The binder covers one flank of the PDZ domain of DegQ, a periplasmic serine protease from Escherichia coli. This surface consists of an exposed, largely hydrophobic β-strand, bordered by loops and the end of a helix.

Target sequence: EVTLDTSTSSSASAEMITPALEGATLSDGQLKDGGKGIKIDEVVKGSPAAQAGLQKDDVIIGVNRDRVNSIAEMRKVLAAKPAIIALQIVRGN

Starting design, a 65-residue minibinder: GERREYLFLQVDEDGRPILLLSAYIEDGRVIARFAVFPDRDDPEAERRLRRFFRDFIREVRRAEQ

The binder's first strand and the residue leading into it pair antiparallel with target residues Ala83 to Asn93. On one face of the shared sheet, binder Leu7 and Leu9 reach target Leu54 and Ala52. On the other, the binder's helix lies over target Ile84, Ala86 and Arg65. All structures and outcomes here come from computational prediction and assessment of the interface, not from measurement.

## Mutant 1

V11P+A45G is disfavored by the calculation. Binder Val11, late in the first strand, touches target Ala83 and shares a backbone hydrogen bond with it. Proline, which has no amide hydrogen, loses that bond and leans on target Ile85 instead. Binder position 45 makes no lasting target contact, though glycine could destabilize its helix. The starting design remains the running best.

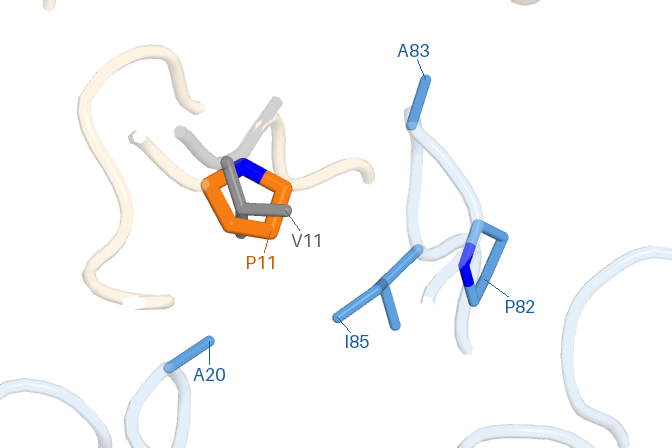
V11P beside target Ala20, Ala83 and Ile85, with the old side chain gray, the new one orange and target residues blue. Each close-up shows one of several predicted models, with close polar atoms joined by dashes; a bond that most other predictions lack is treated as absent in the text.

## Mutant 2

With G1T+V11L, the modelled interaction gets stronger. Binder Leu11 keeps the backbone bond to target Ala83, and its longer side chain also reaches target Ala20 and Ile85. At the binder's N-terminus, Thr1 adds hydrogen bonding to target Asn93. Either end of the strand could account for the gain, and both mutations are carried forward.

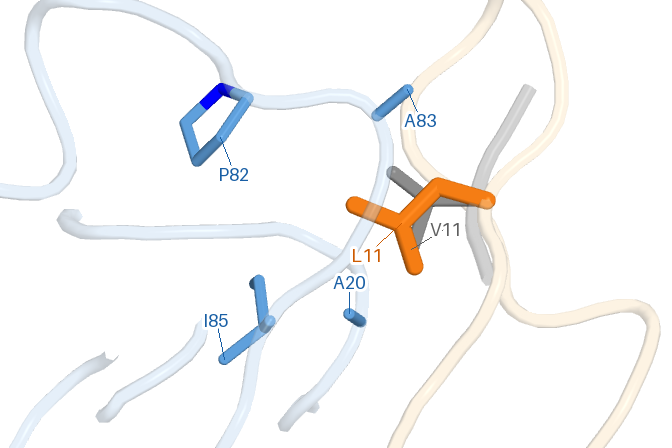
V11L among target Ala20, Pro82, Ala83 and Ile85.

## Mutant 3

Y6T+L9V+Q10Y+G15F is predicted to be deleterious. In the binder's first strand, Thr6 contacts target Ala86 in place of Gln88, the shorter Val9 no longer reaches target Ala52, and Tyr10 loses glutamine's hydrogen bond to the target Ala83 backbone. Binder Phe15 finds target Pro19 and Lys81 but gives up the loop's backbone bond to target Ala20. The new packing apparently cannot cover these losses.

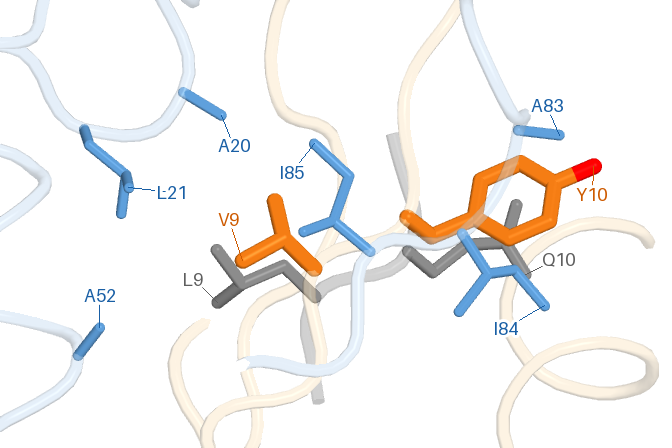
L9V and Q10Y with target Ala52, Ala83, Ile84 and Ile85.

## Mutant 4

The calculation favors T1S+L21I+S22Q+Y24R, which becomes the running best. Binder Ser1 retains only the backbone pairing with target Asn93. In the binder's second strand, Gln22 grazes target Gly53 and Arg91, while Ile21 and Arg24 stay off the interface. Binder Leu7 shifts from target Gly53 to Leu87. These contacts do not readily explain the gain.

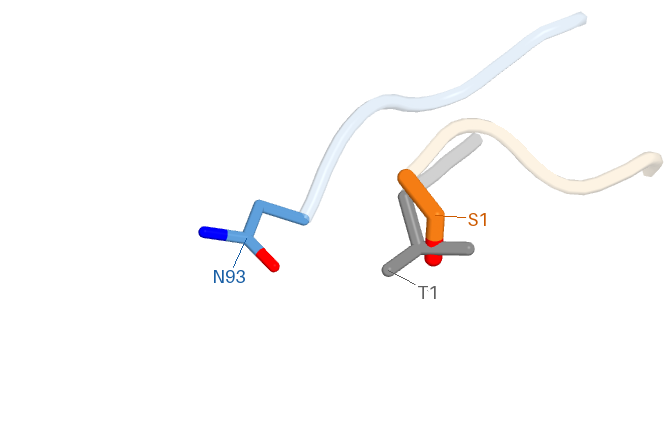
T1S next to target Asn93.

## Mutant 5

L9F+P17V is predicted to be neutral and is not kept. Where binder Leu9 packs against target Ala52, phenylalanine also reaches target Ala20, Leu21, Ile85 and Leu87. Binder Val17 touches target Ala20 as proline does, but binder Leu11 and Gly15 lose their hold on that residue. This hydrophobic patch seems to have room for a ring, perhaps at the expense of neighboring contacts.

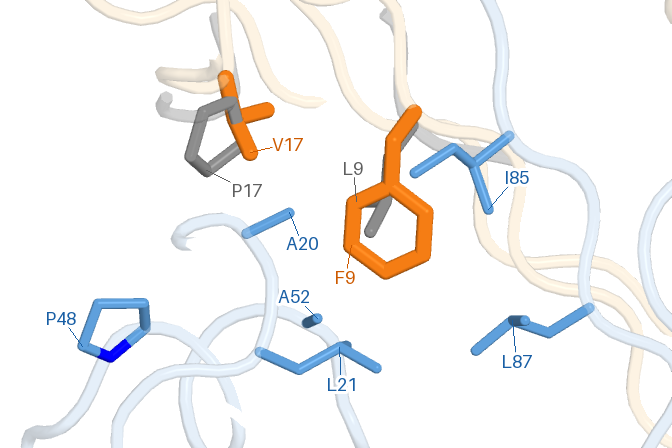
L9F and P17V with target Ala20, Leu21, Ala52, Ile85 and Leu87.

## Mutant 6

Q10R+L11P+L20A+F37I makes the modelled interaction much weaker. Binder positions 10 and 11 both lose their hydrogen bonds to target Ala83, along with most of their packing. In the binder's second and third strands, the smaller residues at 20 and 37 only skim target Ala52 and Gln51, respectively. Several adjacent supports loosen at once, so none can be singled out.

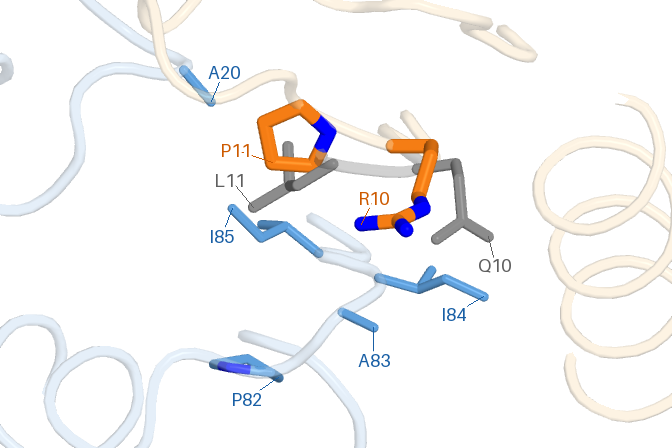
L11P and Q10R near target Ala20, Ala83, Ile84 and Ile85.

## Mutant 7

E2Q+E5R+L11K+E59D is strongly disfavored by the calculation. Binder Gln2 loses glutamate's contacts with target Lys32 and Val90, and binder Arg5 puts a positive charge beside target Arg91. Binder Lys11 keeps much of leucine's packing and bonds to the target Pro82 backbone, while binder Asp59 retains the salt bridge to target Arg65. Removing acidic groups near basic target residues is a plausible cause.

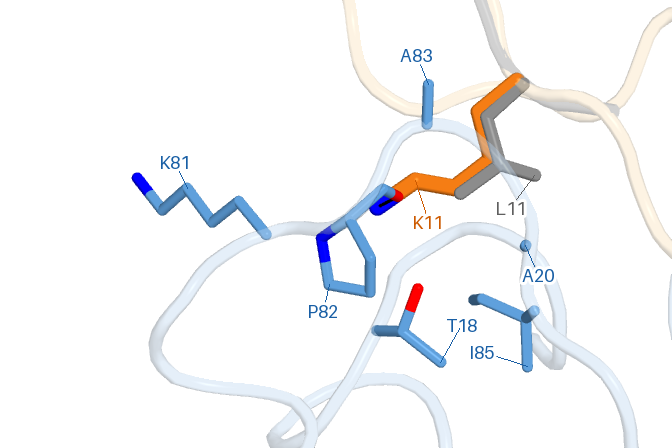
L11K among target Ala20, Lys81, Pro82, Ala83 and Ile85.

## Mutant 8

R4K+F8Y+L11F+F37K is predicted to be severely damaging. The binder cannot be placed reliably, so its new contacts are unknown. In the running best, binder Arg4, Phe8 and Phe37 rest on target Ile61, Ala86 and Gln51, respectively, and binder Leu11 fits between target Ala20 and Ile85. Extra bulk or polarity at these sites might disrupt the fit.

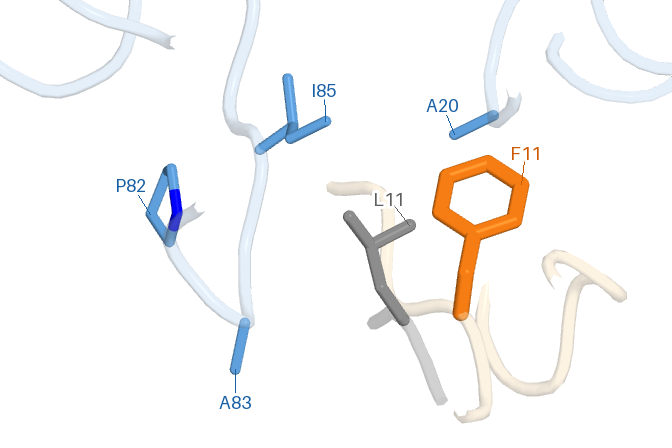
L11F with target Ala20, Pro82, Ala83 and Ile85.

## Mutant 9

With E2L+L11V+F52A+F56Y, the modelled interaction gets weaker. Binder Leu2 keeps target Val90 but loses Lys32, and binder Val11 falls short of target Ala20 and Ile85. On the binder's helix, removing the Phe52 ring largely uncovers target Ile84 and Ala86. Binder Tyr56 trades packing against target Asn64, Arg65 and Ala86 for a hydrogen bond to target Gln88. Lost nonpolar burial is the likely cost.

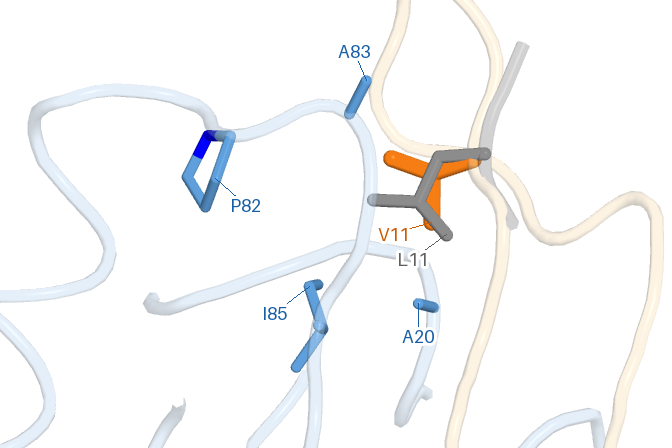
L11V facing target Ala20, Ala83 and Ile85.

## Mutant 10

The calculation heavily disfavors Q10R+F37I. Binder Arg10 gives up the hydrogen bond to target Ala83 and only brushes Ile84, while binder Ile37 loses target Gln51. Further away, binder Gly15, Leu49 and Phe52 let go of target Ala20, Ile84 and Ala86, respectively. This half of mutant 6 is thus enough for a large predicted loss.

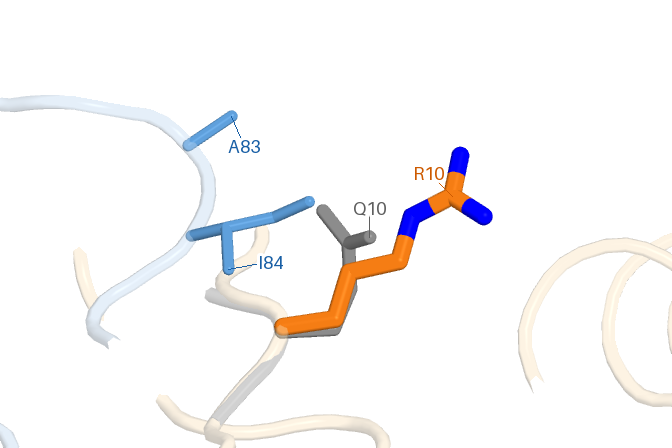
Q10R beside target Ala83 and Ile84.

## Mutant 11

L11P+L20A+F37I+D41P is predicted to be deleterious. Binder Pro11 makes only glancing contacts, and neither it nor binder Gln10 bonds to target Ala83. Binder Ala20 still meets target Ala52, and binder Pro41 lies in a loop off the interface. Binder Ile37 again misses target Gln51, and its presence in mutants 6, 10 and 11 makes it a suspect.

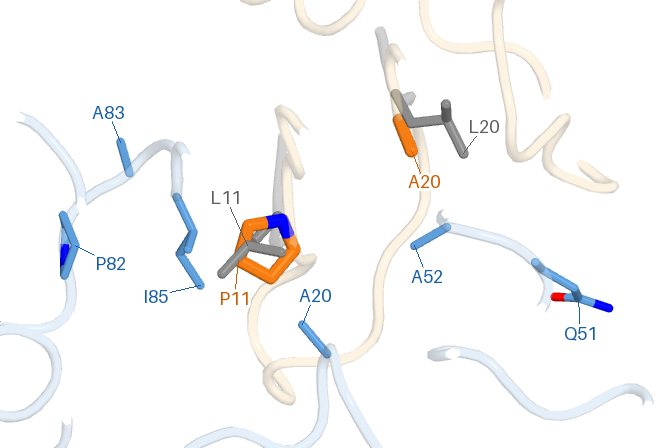
L11P and L20A with target Ala20, Ala52, Ala83 and Ile85.

## Mutant 12

F37L+D55E is predicted to be tolerated, leaving the running best unchanged. Binder Leu37 touches target Gln51 more lightly than phenylalanine does, and either acid at binder position 55 stays at the fringe of target Arg65. The ring therefore looks dispensable. If isoleucine is harmful at 37, its β-branched shape may matter more than the lost contact.

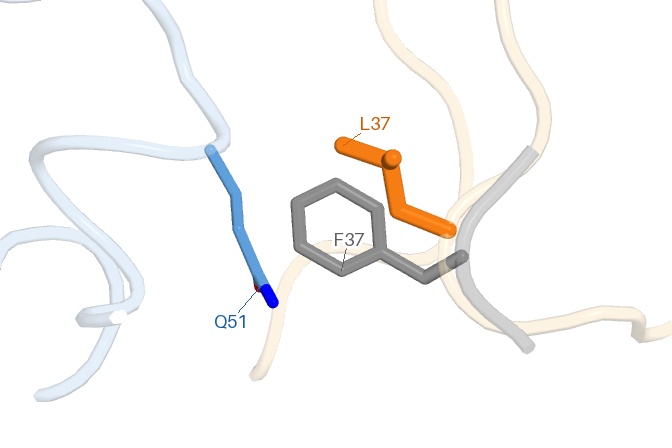
F37L next to target Gln51.

## Mutant 13

L49Y+E59D greatly weakens the modelled interaction. Both mutations lie on the binder's helix, where Tyr49 loses leucine's contact with target Ile84 and Asp59 keeps the salt bridge to target Arg65. Binder Phe52 and Phe56 come off target Ala86 and Arg65, and binder Gln10 loses its bond to target Ala83. A bulkier ring or a shorter acid may shift how the helix sits.

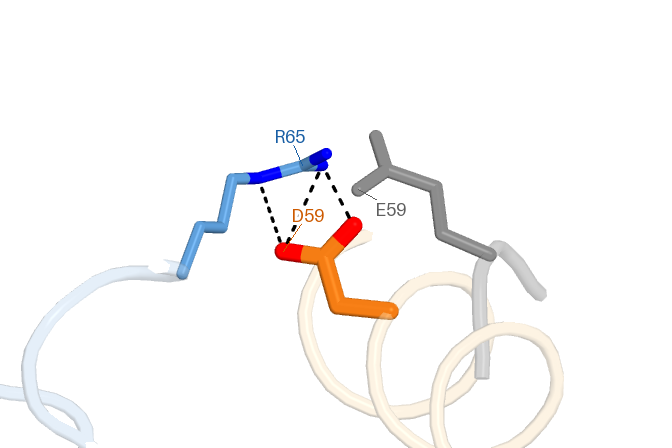
E59D beside target Arg65.

## Mutant 14

S1G+L11V+I21L+Q22S, which restores the starting residues at these positions, is disfavored by the calculation. Binder Gly1 and Val11 keep their backbone bonds, but valine again fails to reach target Ala20 and Ile85. Binder Leu21 and Ser22 make no lasting target contact, and binder Leu7 loses target Leu87. This fits leucine serving better than valine at 11, without isolating it.

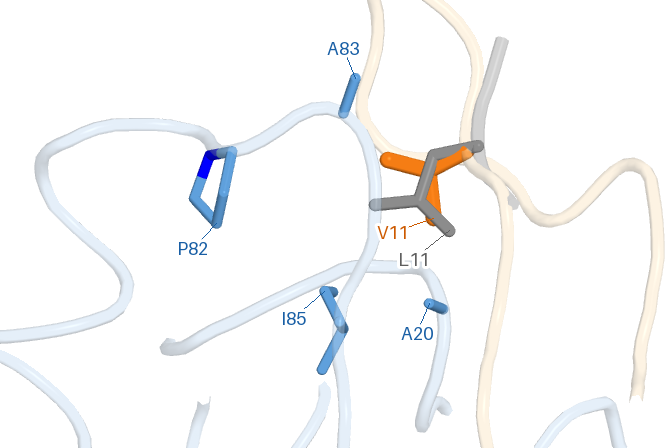
L11V among target Ala20, Pro82, Ala83 and Ile85.

## Mutant 15

E2Q+Y6Q+F8Y+G15I is predicted to be highly damaging. No dependable arrangement of the complex emerges, so only the old contacts offer clues. Binder Glu2 meets target Lys32 and Val90, binder Tyr6 and Phe8 cover target Gln88 and Ala86, and binder Gly15 bonds to target Ala20. Mutant 8 also carries F8Y, suggesting, without proving, that a hydroxyl fits poorly there.

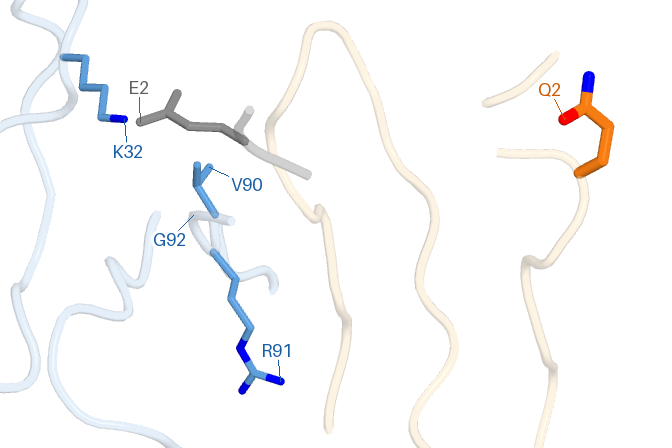
E2Q, laid onto the earlier design's pose, with target Lys32, Val90 and Arg91.

## Mutant 16

Q10R+L11P+P17L+A35S is predicted to be advantageous and becomes the running best. Binder Arg10 and Pro11 lose the hydrogen bonds to target Ala83 but pack against target Ala83 and Ala20, respectively. Binder Leu17 moves that position's contact from target Ala20 to Ala52, and binder Ser35 stays off the interface. Binder Arg3 gains a bond to the target Asn93 backbone, while binder Gly15 loses its bond to target Ala20.

Q10R and L11P also occur in disfavored mutants, but always alongside F37I. Here binder Leu20 and Phe37 are intact, and together with Leu17 they may support a different seating of the strand's end.

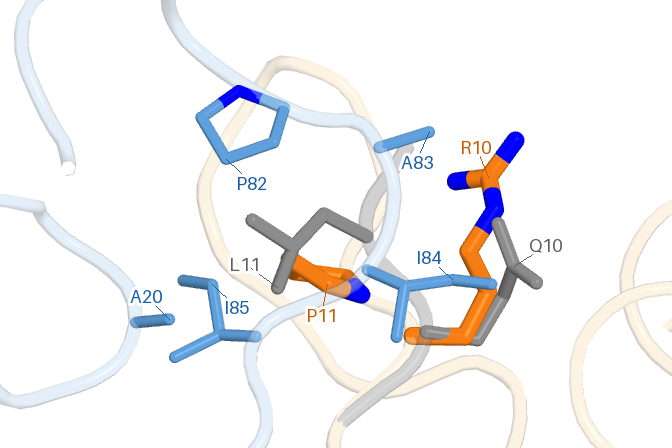
L11P and Q10R with target Ala20, Ala83, Ile84 and Ile85.

## Mutant 17

With L9F+P11I+Q22N+D55I, the modelled interaction gets much weaker. Binder Phe9 spreads onto target Leu21, Ile85 and Leu87, binder Ile11 restores the backbone bond to target Ala83, and binder Asn22 bonds to the target Ala52 backbone. Binder Ile55 remains peripheral. However, binder Phe52 and Phe56 both leave target Arg65, and binder Arg3 loses target Asn93. These losses may matter, but the contacts do not explain so large a drop.

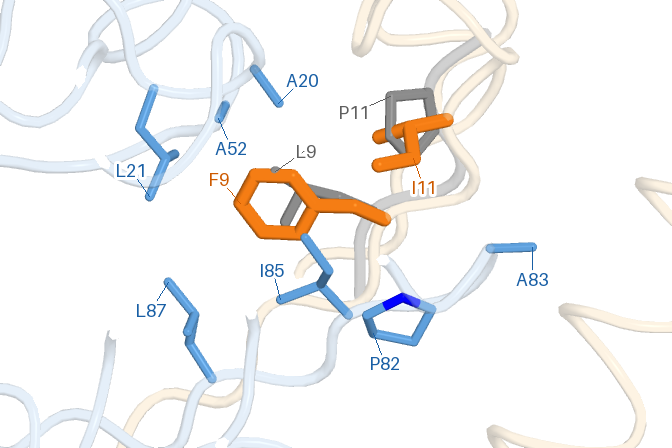
L9F and P11I with target Leu21, Ala52, Ala83, Ile85 and Leu87.

## What the target wants

The overall best is mutant 16, which the calculation strongly favors over the start and whose interface is confidently predicted. It accumulates G1S+Q10R+V11P+P17L+L21I+S22Q+Y24R+A35S through mutants 2, 4 and 16.

Final design: SERREYLFLRPDEDGRLILLIQARIEDGRVIARFSVFPDRDDPEAERRLRRFFRDFIREVRRAEQ

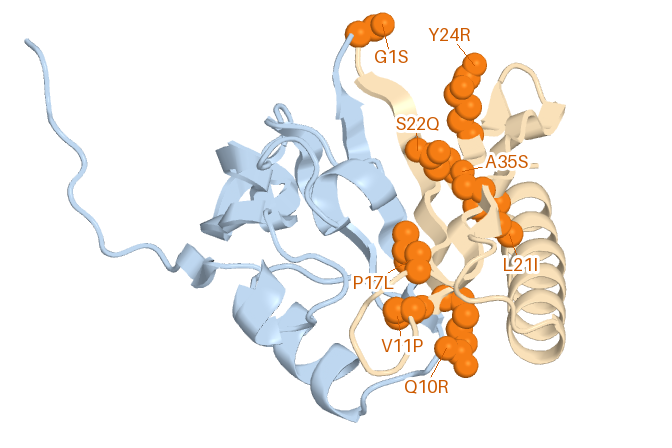
The final complex, with the target pale blue, the binder pale orange and side chains that differ from the start as orange spheres.

Because every mutant combines mutations, preferences at single positions are inferences. The predictions favor a binder that extends the target's sheet, with the backbone of binder positions 1, 3, 5, 7 and 9 bonded to target Asn93, Arg91, Ile89, Leu87 and Ile85. Nonpolar side chains cover one face: binder Leu7 against target Leu54, Leu87 and Ile89, and binder Leu9, Leu17 and Leu20 around target Ala52. At binder position 11, leucine or, with suitable neighbors, proline reaches target Ala20, and the backbone bond to target Ala83 is optional.

On the other face, the predictions favor keeping binder Tyr6 on target Gln88, and hydrophobic binder Phe8, Leu49, Phe52 and Phe56 over target Ile84, Ala86 and Arg65. Glutamates at binder positions 2, 5 and 59 suit target Lys32, Arg91 and Arg65.

The predictions argue against removing or shortening those acids, placing tyrosine at binder positions 8, 49 or 56, truncating Phe52, putting bulk at Gly15, or using isoleucine or lysine at 37. They also caution against adding contacts along the strand if the binder's helix then loses its seat over target Ile84, Ala86 and Arg65.